Designing a nanobody against a gamma carbonic anhydrase family protein

Target, a gamma carbonic anhydrase family protein from Zetaproteobacteria: MALIDTKPTLHASAWLADSADVLGSVVVGADSSLWYQSVARGDIEPIVIGNRTNIQDHSTLHTSKGAPCTVGNDVTVGHRVILHGCTIGDGCLVGMGSIVMDHAVLEAGCFLAAGSLVPEGKTLRGGFLYAGSPAKERRELTPEEKAFLIKSADNYVNLAKSHQAALSND

Starting nanobody, numbered sequentially along the chain: EVQLVESGGGLVQAGGSLRLSCAASGSTFSIITGGWYRQAPGKQRVVVASIFGGGSTVYSNSVKGRFTISRDNAKNTVYLQMNSLKPEDTAVYYCWLQLSNGRAYWGQGTQVTVSS

The two are predicted to dock like this:
């Protein structure tokens, strides 16, 4: 079943940078943003992005048959991340340059350090810092870090609104 | 093996209502994301509604205000309440569920026909 002809569904408050490519079955929730030169290609399985989530510059979301890509609410997906056929729970932070492979699951509240690789089928329990290639559980998050995961997403909601306003006035 | 059981389709007059159900059987994994798609004769398959983490929803513009997607986690079931149906809602409706094991499944489709 090919989804390439499916039109993306964007909440009215979602923002896509002009250089972002979003095609096929892609759902984007309220106050979420896809940044410059990011790609969400929902042509094989659906891509679902929740609310207040940011997909930062040069990041790619794609899928395999049987492996949709879903990103929850309040998620920060850092620069140049590859999310392929995976599930990212609410309030996660996916550090820049990371790769998360098919059927991998980050439970809510994971902090994945920059440059990490989460292997196919791996489940990361929430509340922990993960790092490496392959990613390993390093330590429990501090209360300040847990708060930062949510604050990061909120900061990007505001930042996306600033970019949208600035570019609309040119 | 996980199977999606769709029900609730059929023939209804314009202005009427139908409730579609989509249950995941054969699995102890919970629903993370669910959605409904439809395909009218000669048309592209399009998303109708999605429900995802925390119960948040997104609707296509053509059904917003008339259709409601909901989820019952205890029954591993997603519903689509379709009110104020119009002839242009006539289509095969497919459910789609992603479970907590990271895997996704499509229903076989159920026909909805809205007569004028």

All structures and binding outcomes here are predicted by computation, and none is measured.

1. Predicted effect on affinity of Ile32Ser with Gly53Ser: strongly beneficial. In the binder's CDR1, Ile32 only grazes target Thr87, whereas Ser32 hydrogen bonds to target Asn73 and Asp90. In CDR2, Ser53 hydrogen bonds to target Asn73, which Gly53 reaches through its backbone. The binder also shifts, and its framework residues Tyr37, Val46 and Val47 settle against target Pro46, Thr6 and Val27, at the cost of some earlier contacts. Small hydroxyl side chains probably suit the polar patch, though neither change can be credited alone. This variant becomes the running best.

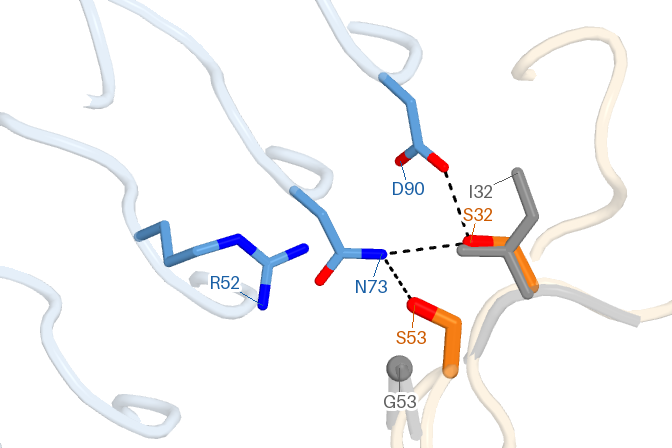
Ile32Ser and Gly53Ser near target Arg52, Asn73 and Asp90, with the old binder laid onto the new pose, old side chains gray, new ones orange and target residues blue. In every panel, a dashed line is a polar contact in that particular model; some don't hold up in repeat predictions, and the text doesn't count them.

2. Tyr59Phe with Arg103Ser is evaluated for binding, and the prediction is strongly unfavorable. Arg103 in CDR3 forms a salt bridge with target Glu107, while the short, neutral serine finds no lasting partner. Binder Trp96 also comes off target Thr70. Position 59 in CDR2 only brushes target Thr9 with either ring. The missing charge pair is a plausible cause, but Tyr59Phe may contribute too.

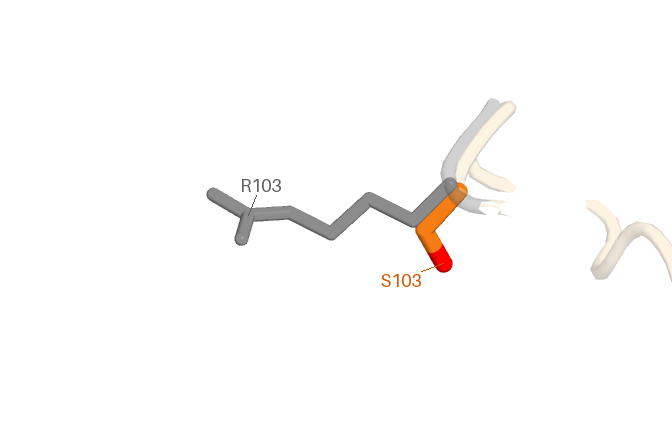
Arg103Ser, with the old binder laid onto the new pose and no target residue near enough to draw.

3. The Ser100Pro variant is predicted to bind less tightly than the running best. Either residue at this CDR3 position makes only marginal contact with target Ala108, but nearby binder Gln98 loses its hydrogen bond to the backbone of target Ile88. Proline restricts the backbone, so it may bend the loop away from the shape that bond needs.

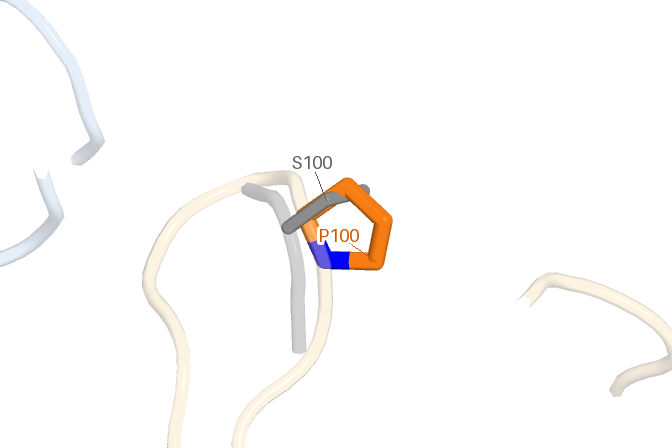
Ser100Pro, with no target residue close enough to show.

4. Expected effect on affinity of Phe52Ser with Gln98Trp: strongly detrimental. In the running best, CDR2's Phe52 lies against target Gly29, Gly50 and Asn51, and Gln98 bonds to the backbone of target Ile88. The variant cannot be placed reliably, so its contacts are unknown. Removing a flat packing surface and replacing a slim amide with a bulky indole could each do harm.

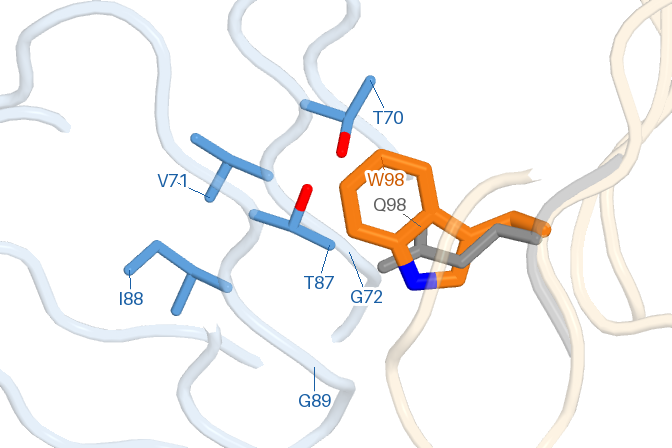
Gln98Trp laid onto the earlier design's pose, near target Thr70, Thr87 and Ile88.

5. For Val58Ile with Ala104Gly, the computed binding call is strongly unfavorable. Val58 in CDR2 rests on target Thr9 and His11, whereas Ile58 only skims target Val27, Val28 and Gly29. In CDR3, glycine gives up Ala104's light contact with target Thr70 and Thr87. Binder Ser56 also loses its hydrogen bond to target Asn51. Isoleucine may be too large for the site, or glycine may loosen CDR3.

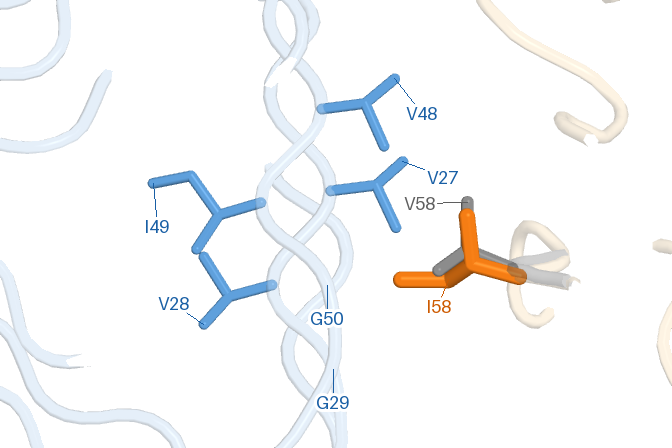
Val58Ile near target Val27, Val28 and Gly29, with the old binder laid onto the new pose.

6. The variant carrying Phe52Ser and Gly102Tyr is expected to bind far less tightly than the running best. No dependable pose emerges. The binder again lacks the ring that covers target Gly29, Gly50 and Asn51. Meanwhile, CDR3's Gly102 sits lightly against target Thr87, Gly89 and Ala108, where a tyrosine may not fit.

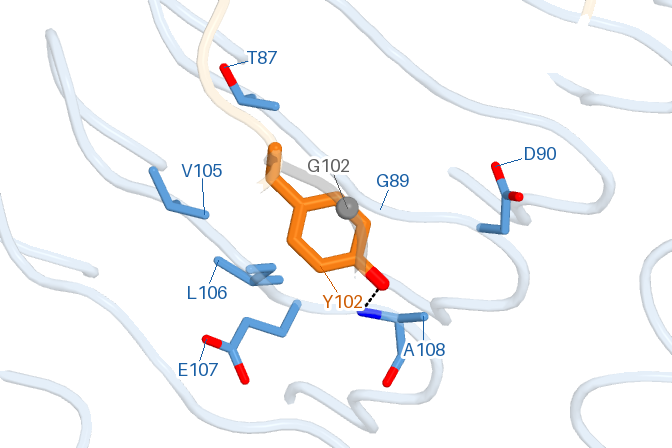
Gly102Tyr with target Thr87, Gly89, Glu107 and Ala108 among the surrounding residues.

7. Predicted effect on affinity of Gln98Thr: strongly detrimental. The hydrogen bond to the backbone of target Ile88 disappears, and Thr98 merely grazes target Thr87. Binder Ser56 loses its bond to target Asn51, and binder Asn101 loses its backbone pairing with target Ala108. This single change shows that Gln98 matters. Threonine is also polar, but is probably too short to reach the same partner.

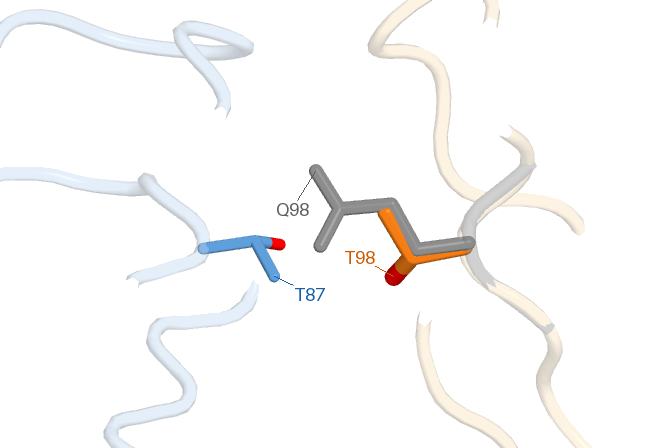
Gln98Thr beside target Thr87, with the old binder laid onto the new pose.

8. Gly55Asp with Gln98Lys is assessed for binding, and the prediction is strongly unfavorable. Gly55 in CDR2 has no consistent target contact, and the variant has no reliable pose. Lysine has length, but it puts a charged amine in place of the amide that bonds to target Ile88's backbone. That may be a poor match, although Asp55 could also distort CDR2.

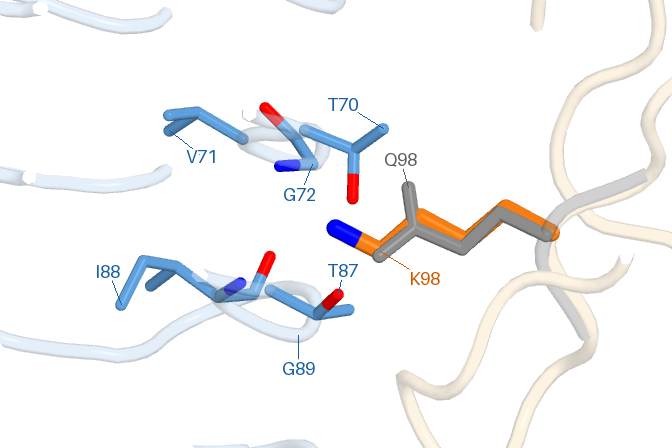
Gln98Lys laid onto the earlier design's pose, near target Thr70, Thr87 and Ile88.

9. With Ser53Lys and Asn101Phe, the binder is predicted to hold the target about as tightly as the running best. Ser53's hydrogen bond to target Asn73 gives way to one from Lys53's backbone to target Asn51. In CDR3, Phe101 keeps the backbone pairing with target Ala108. Bonding through the main chain may explain why such different side chains are tolerated. Neither change is carried forward.

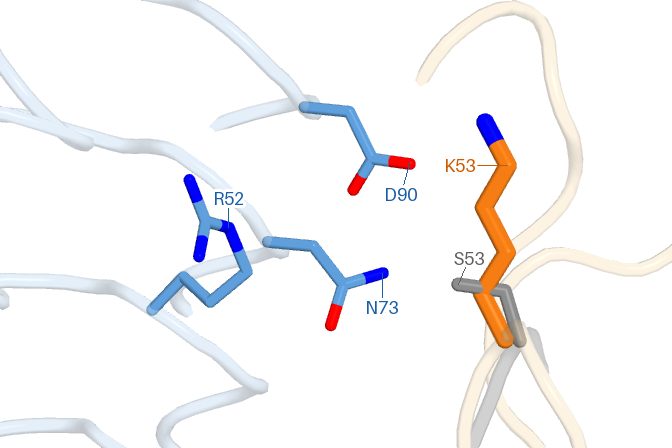
Ser53Lys near target Arg52, Asn73 and Asp90.

10. Modelled effect on affinity of Thr33Ser: beneficial. Thr33 in CDR1 scarcely meets target Asn73, but Ser33 hydrogen bonds to it. Binder Ser53 gains a backbone bond to target Asn51, and binder Ala104 now rests on target Thr70. Dropping the methyl group probably lets the hydroxyl approach at a better angle. The change joins Ser32 and Ser53 in the running best.

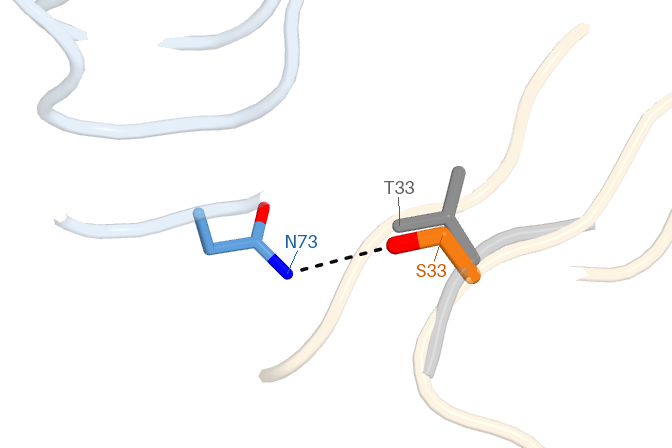
Thr33Ser beside target Asn73.

11. For Ser32Ile with Gln98Lys, the computed verdict on binding is strongly unfavorable. Restoring isoleucine removes the hydroxyl that bonds to target Asn73 and Asp90, while lysine replaces the amide that bonds to target Ile88's backbone. Disturbing both polar anchors is a likely explanation, but the variant's placement is too uncertain to confirm it.

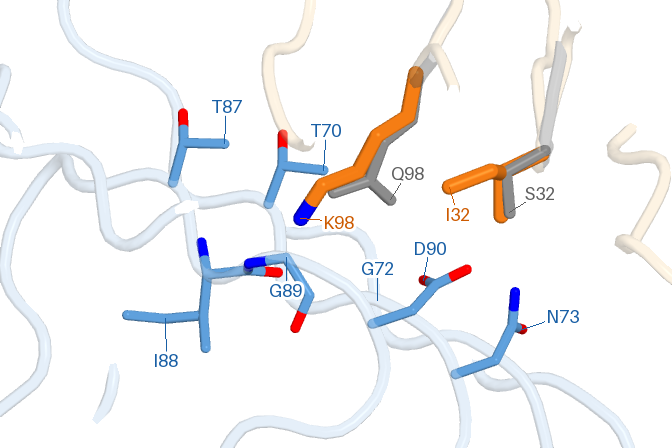
Ser32Ile and Gln98Lys laid onto the earlier design's pose, near target Asn73, Ile88 and Asp90.

12. The Tyr59Asn variant is predicted to bind much less tightly than the running best. Both residues make only glancing contact with target Thr9, so the contacts do not explain the result. The tyrosine may support the nanobody's own structure around CDR2.

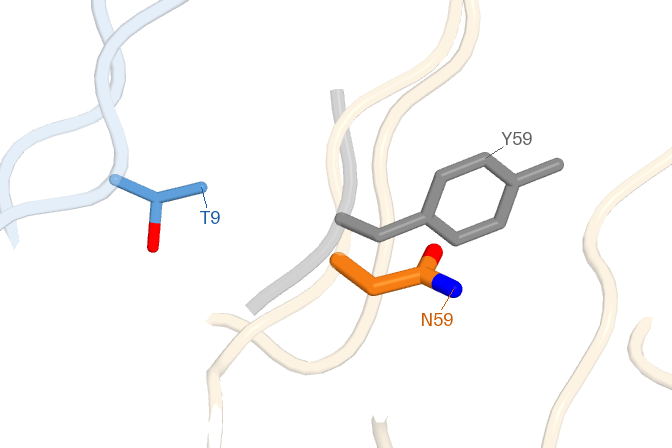
Tyr59Asn beside target Thr9.

13. Expected effect on affinity of Ser53Ile with Asn101Ile: strongly detrimental. Ser53 bonds to target Asn51 and Asn73, and Asn101 to target Ala108, but neither isoleucine holds a stable contact. Binder Ser32 and Ser33 also lose target Asn73, and framework Arg45 loses its backbone bond to target Ser25. Since lysine and phenylalanine are tolerated at these positions, size alone seems an unlikely cause. A branched, nonpolar residue at 53 may upset the polar patch, though it is not tested alone.

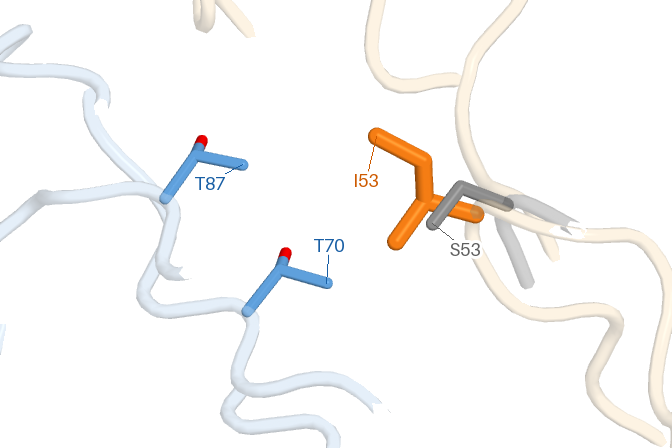
Ser53Ile with target Thr70 and Thr87, the old binder laid onto the new pose.

14. Phe52Tyr is evaluated for binding, and the predicted effect is strongly unfavorable. Phe52 covers target Gly29, Gly50 and Asn51, whereas Tyr52 lies on target Val48 and Gly50 and hydrogen bonds to target Ile49's backbone. The pose shifts. Binder Gln98 regains its starting contacts with target Pro68, Thr70 and Thr87, but the CDR1 serines lose their bonds to target Asn73 and Asp90. Satisfying the extra hydroxyl appears to pull the binder away from a more valuable network.

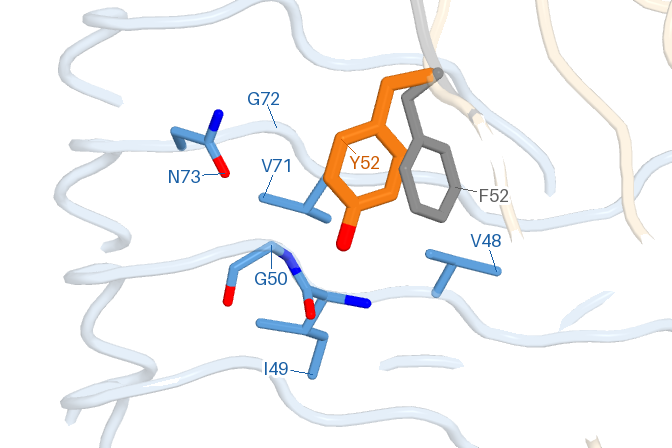
Phe52Tyr near target Val48, Ile49 and Gly50, with the old binder laid onto the new pose.

15. The variant with Ser53Asp and Ser56Gln is expected to bind far more weakly than the running best. Both CDR2 serines bond to target Asn51, and Ser53 also to target Asn73, but the variant yields no trustworthy pose to compare. Aspartate may be repelled by nearby target Asp90, and glutamine may be too long for Ser56's place.

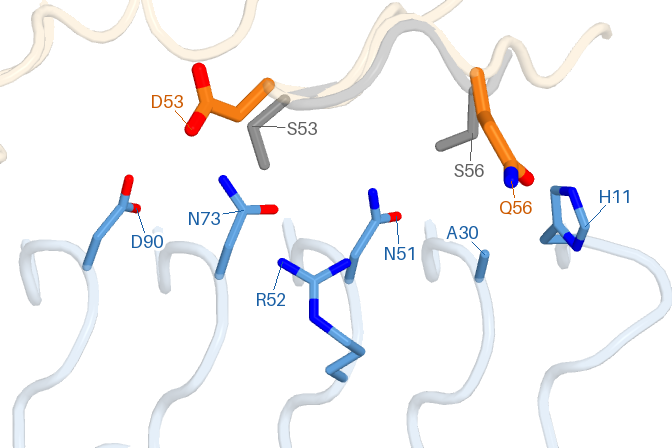
Ser53Asp and Ser56Gln laid onto the earlier design's pose, near target Asn51, Asn73 and Asp90.

16. Computed effect on affinity of Val58Ile with Gln98Lys: strongly detrimental. In the running best, Val58 fits against target Thr9, His11 and Val27, and Gln98 bonds to target Ile88's backbone. The variant has no well-defined placement. Both changes have appeared in other pairs that fare badly, which casts suspicion on each without isolating either.

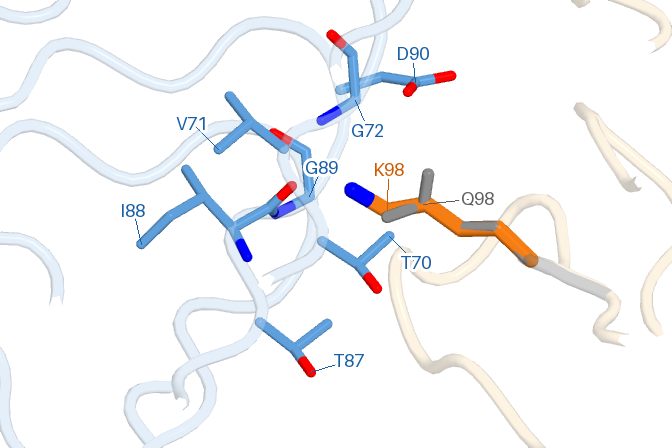
Gln98Lys laid onto the earlier design's pose, near target Thr70, Ile88 and Asp90.

17. For Gly54Glu with Asn101Val, the predicted binding call is favorable. Gly54 in CDR2 has no lasting contact, whereas Glu54 hydrogen bonds to target Asn51 and forms a salt bridge with target Arg52. Val101 retains the backbone pairing with target Ala108, and binder Gln98 gains packing against target Thr70. The new charge pair is an attractive explanation, but valine may help too. Both changes enter the running best.

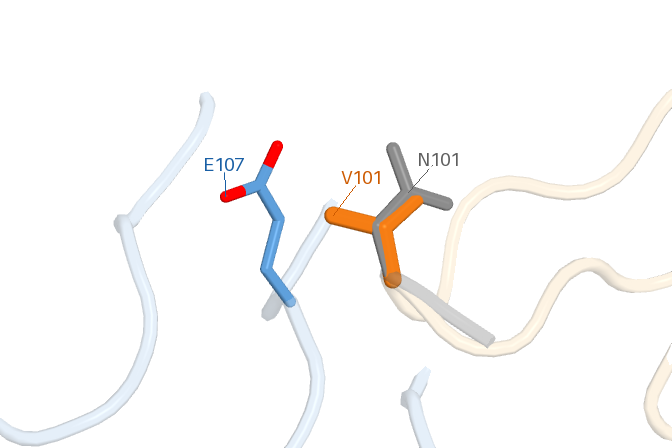
Asn101Val beside target Glu107.

18. The variant carrying Glu54Gly and Val101Asp is predicted to bind far less tightly than the running best. Gly54 gives up the links to target Asn51 and Arg52, and Asp101 loses the backbone bond to target Ala108. Earlier designs with Gly54 make that bond, which points to aspartate for its loss, perhaps through repulsion from target Glu107.

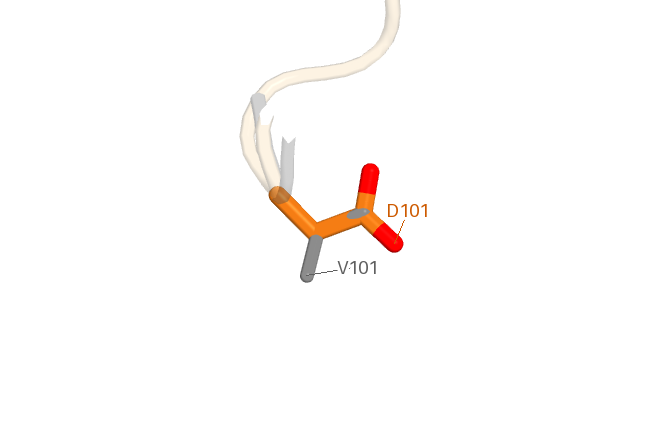
Val101Asp, with the old binder laid onto the new pose and no target residue near enough to draw.

The best design overall comes from trial 17. It carries Ile32Ser, Thr33Ser, Gly53Ser, Gly54Glu and Asn101Val, has a confidently modelled interface, and is predicted to bind far better than the starting nanobody.

Final sequence: EVQLVESGGGLVQAGGSLRLSCAASGSTFSISSGGWYRQAPGKQRVVVASIFSEGSTVYSNSVKGRFTISRDNAKNTVYLQMNSLKPEDTAVYYCWLQLSVGRAYWGQGTQVTVSS

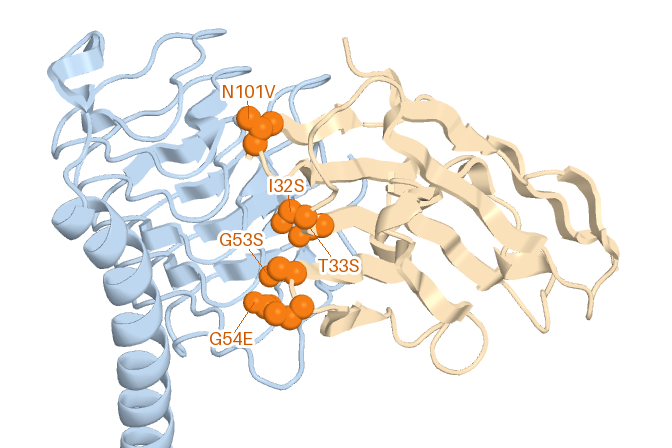
The whole final complex, with the target pale blue, the binder pale orange and side chains that differ from the start as orange spheres.

Against this target, the predictions favor small hydroxyl side chains at binder positions 32 and 33, facing the patch formed by target Asn73 and Asp90. In CDR2 they favor a plain phenyl ring at 52 over target Gly29 and Gly50, serines at 53 and 56 near target Asn51, glutamate at 54 opposite target Arg52, and a compact valine at 58. In CDR3 they favor glutamine at 98 to reach target Ile88's backbone, arginine at 103 opposite target Glu107, and a residue at 101 that preserves backbone pairing with target Ala108, as valine, asparagine and phenylalanine do. Binder Tyr37, Val47, Trp96 and Trp106 cover the nonpolar surface around target Val27, Pro46 and Val48, though no trial varies them.

The clearest changes for the binder to avoid, each predicted to weaken binding by itself, are Phe52Tyr, Tyr59Asn, Gln98Thr and Ser100Pro. On the weaker evidence of paired changes, the predictions also disfavor serine at 52 or 103, isoleucine at 58, lysine or tryptophan at 98, and isoleucine or aspartate at 53 or 101.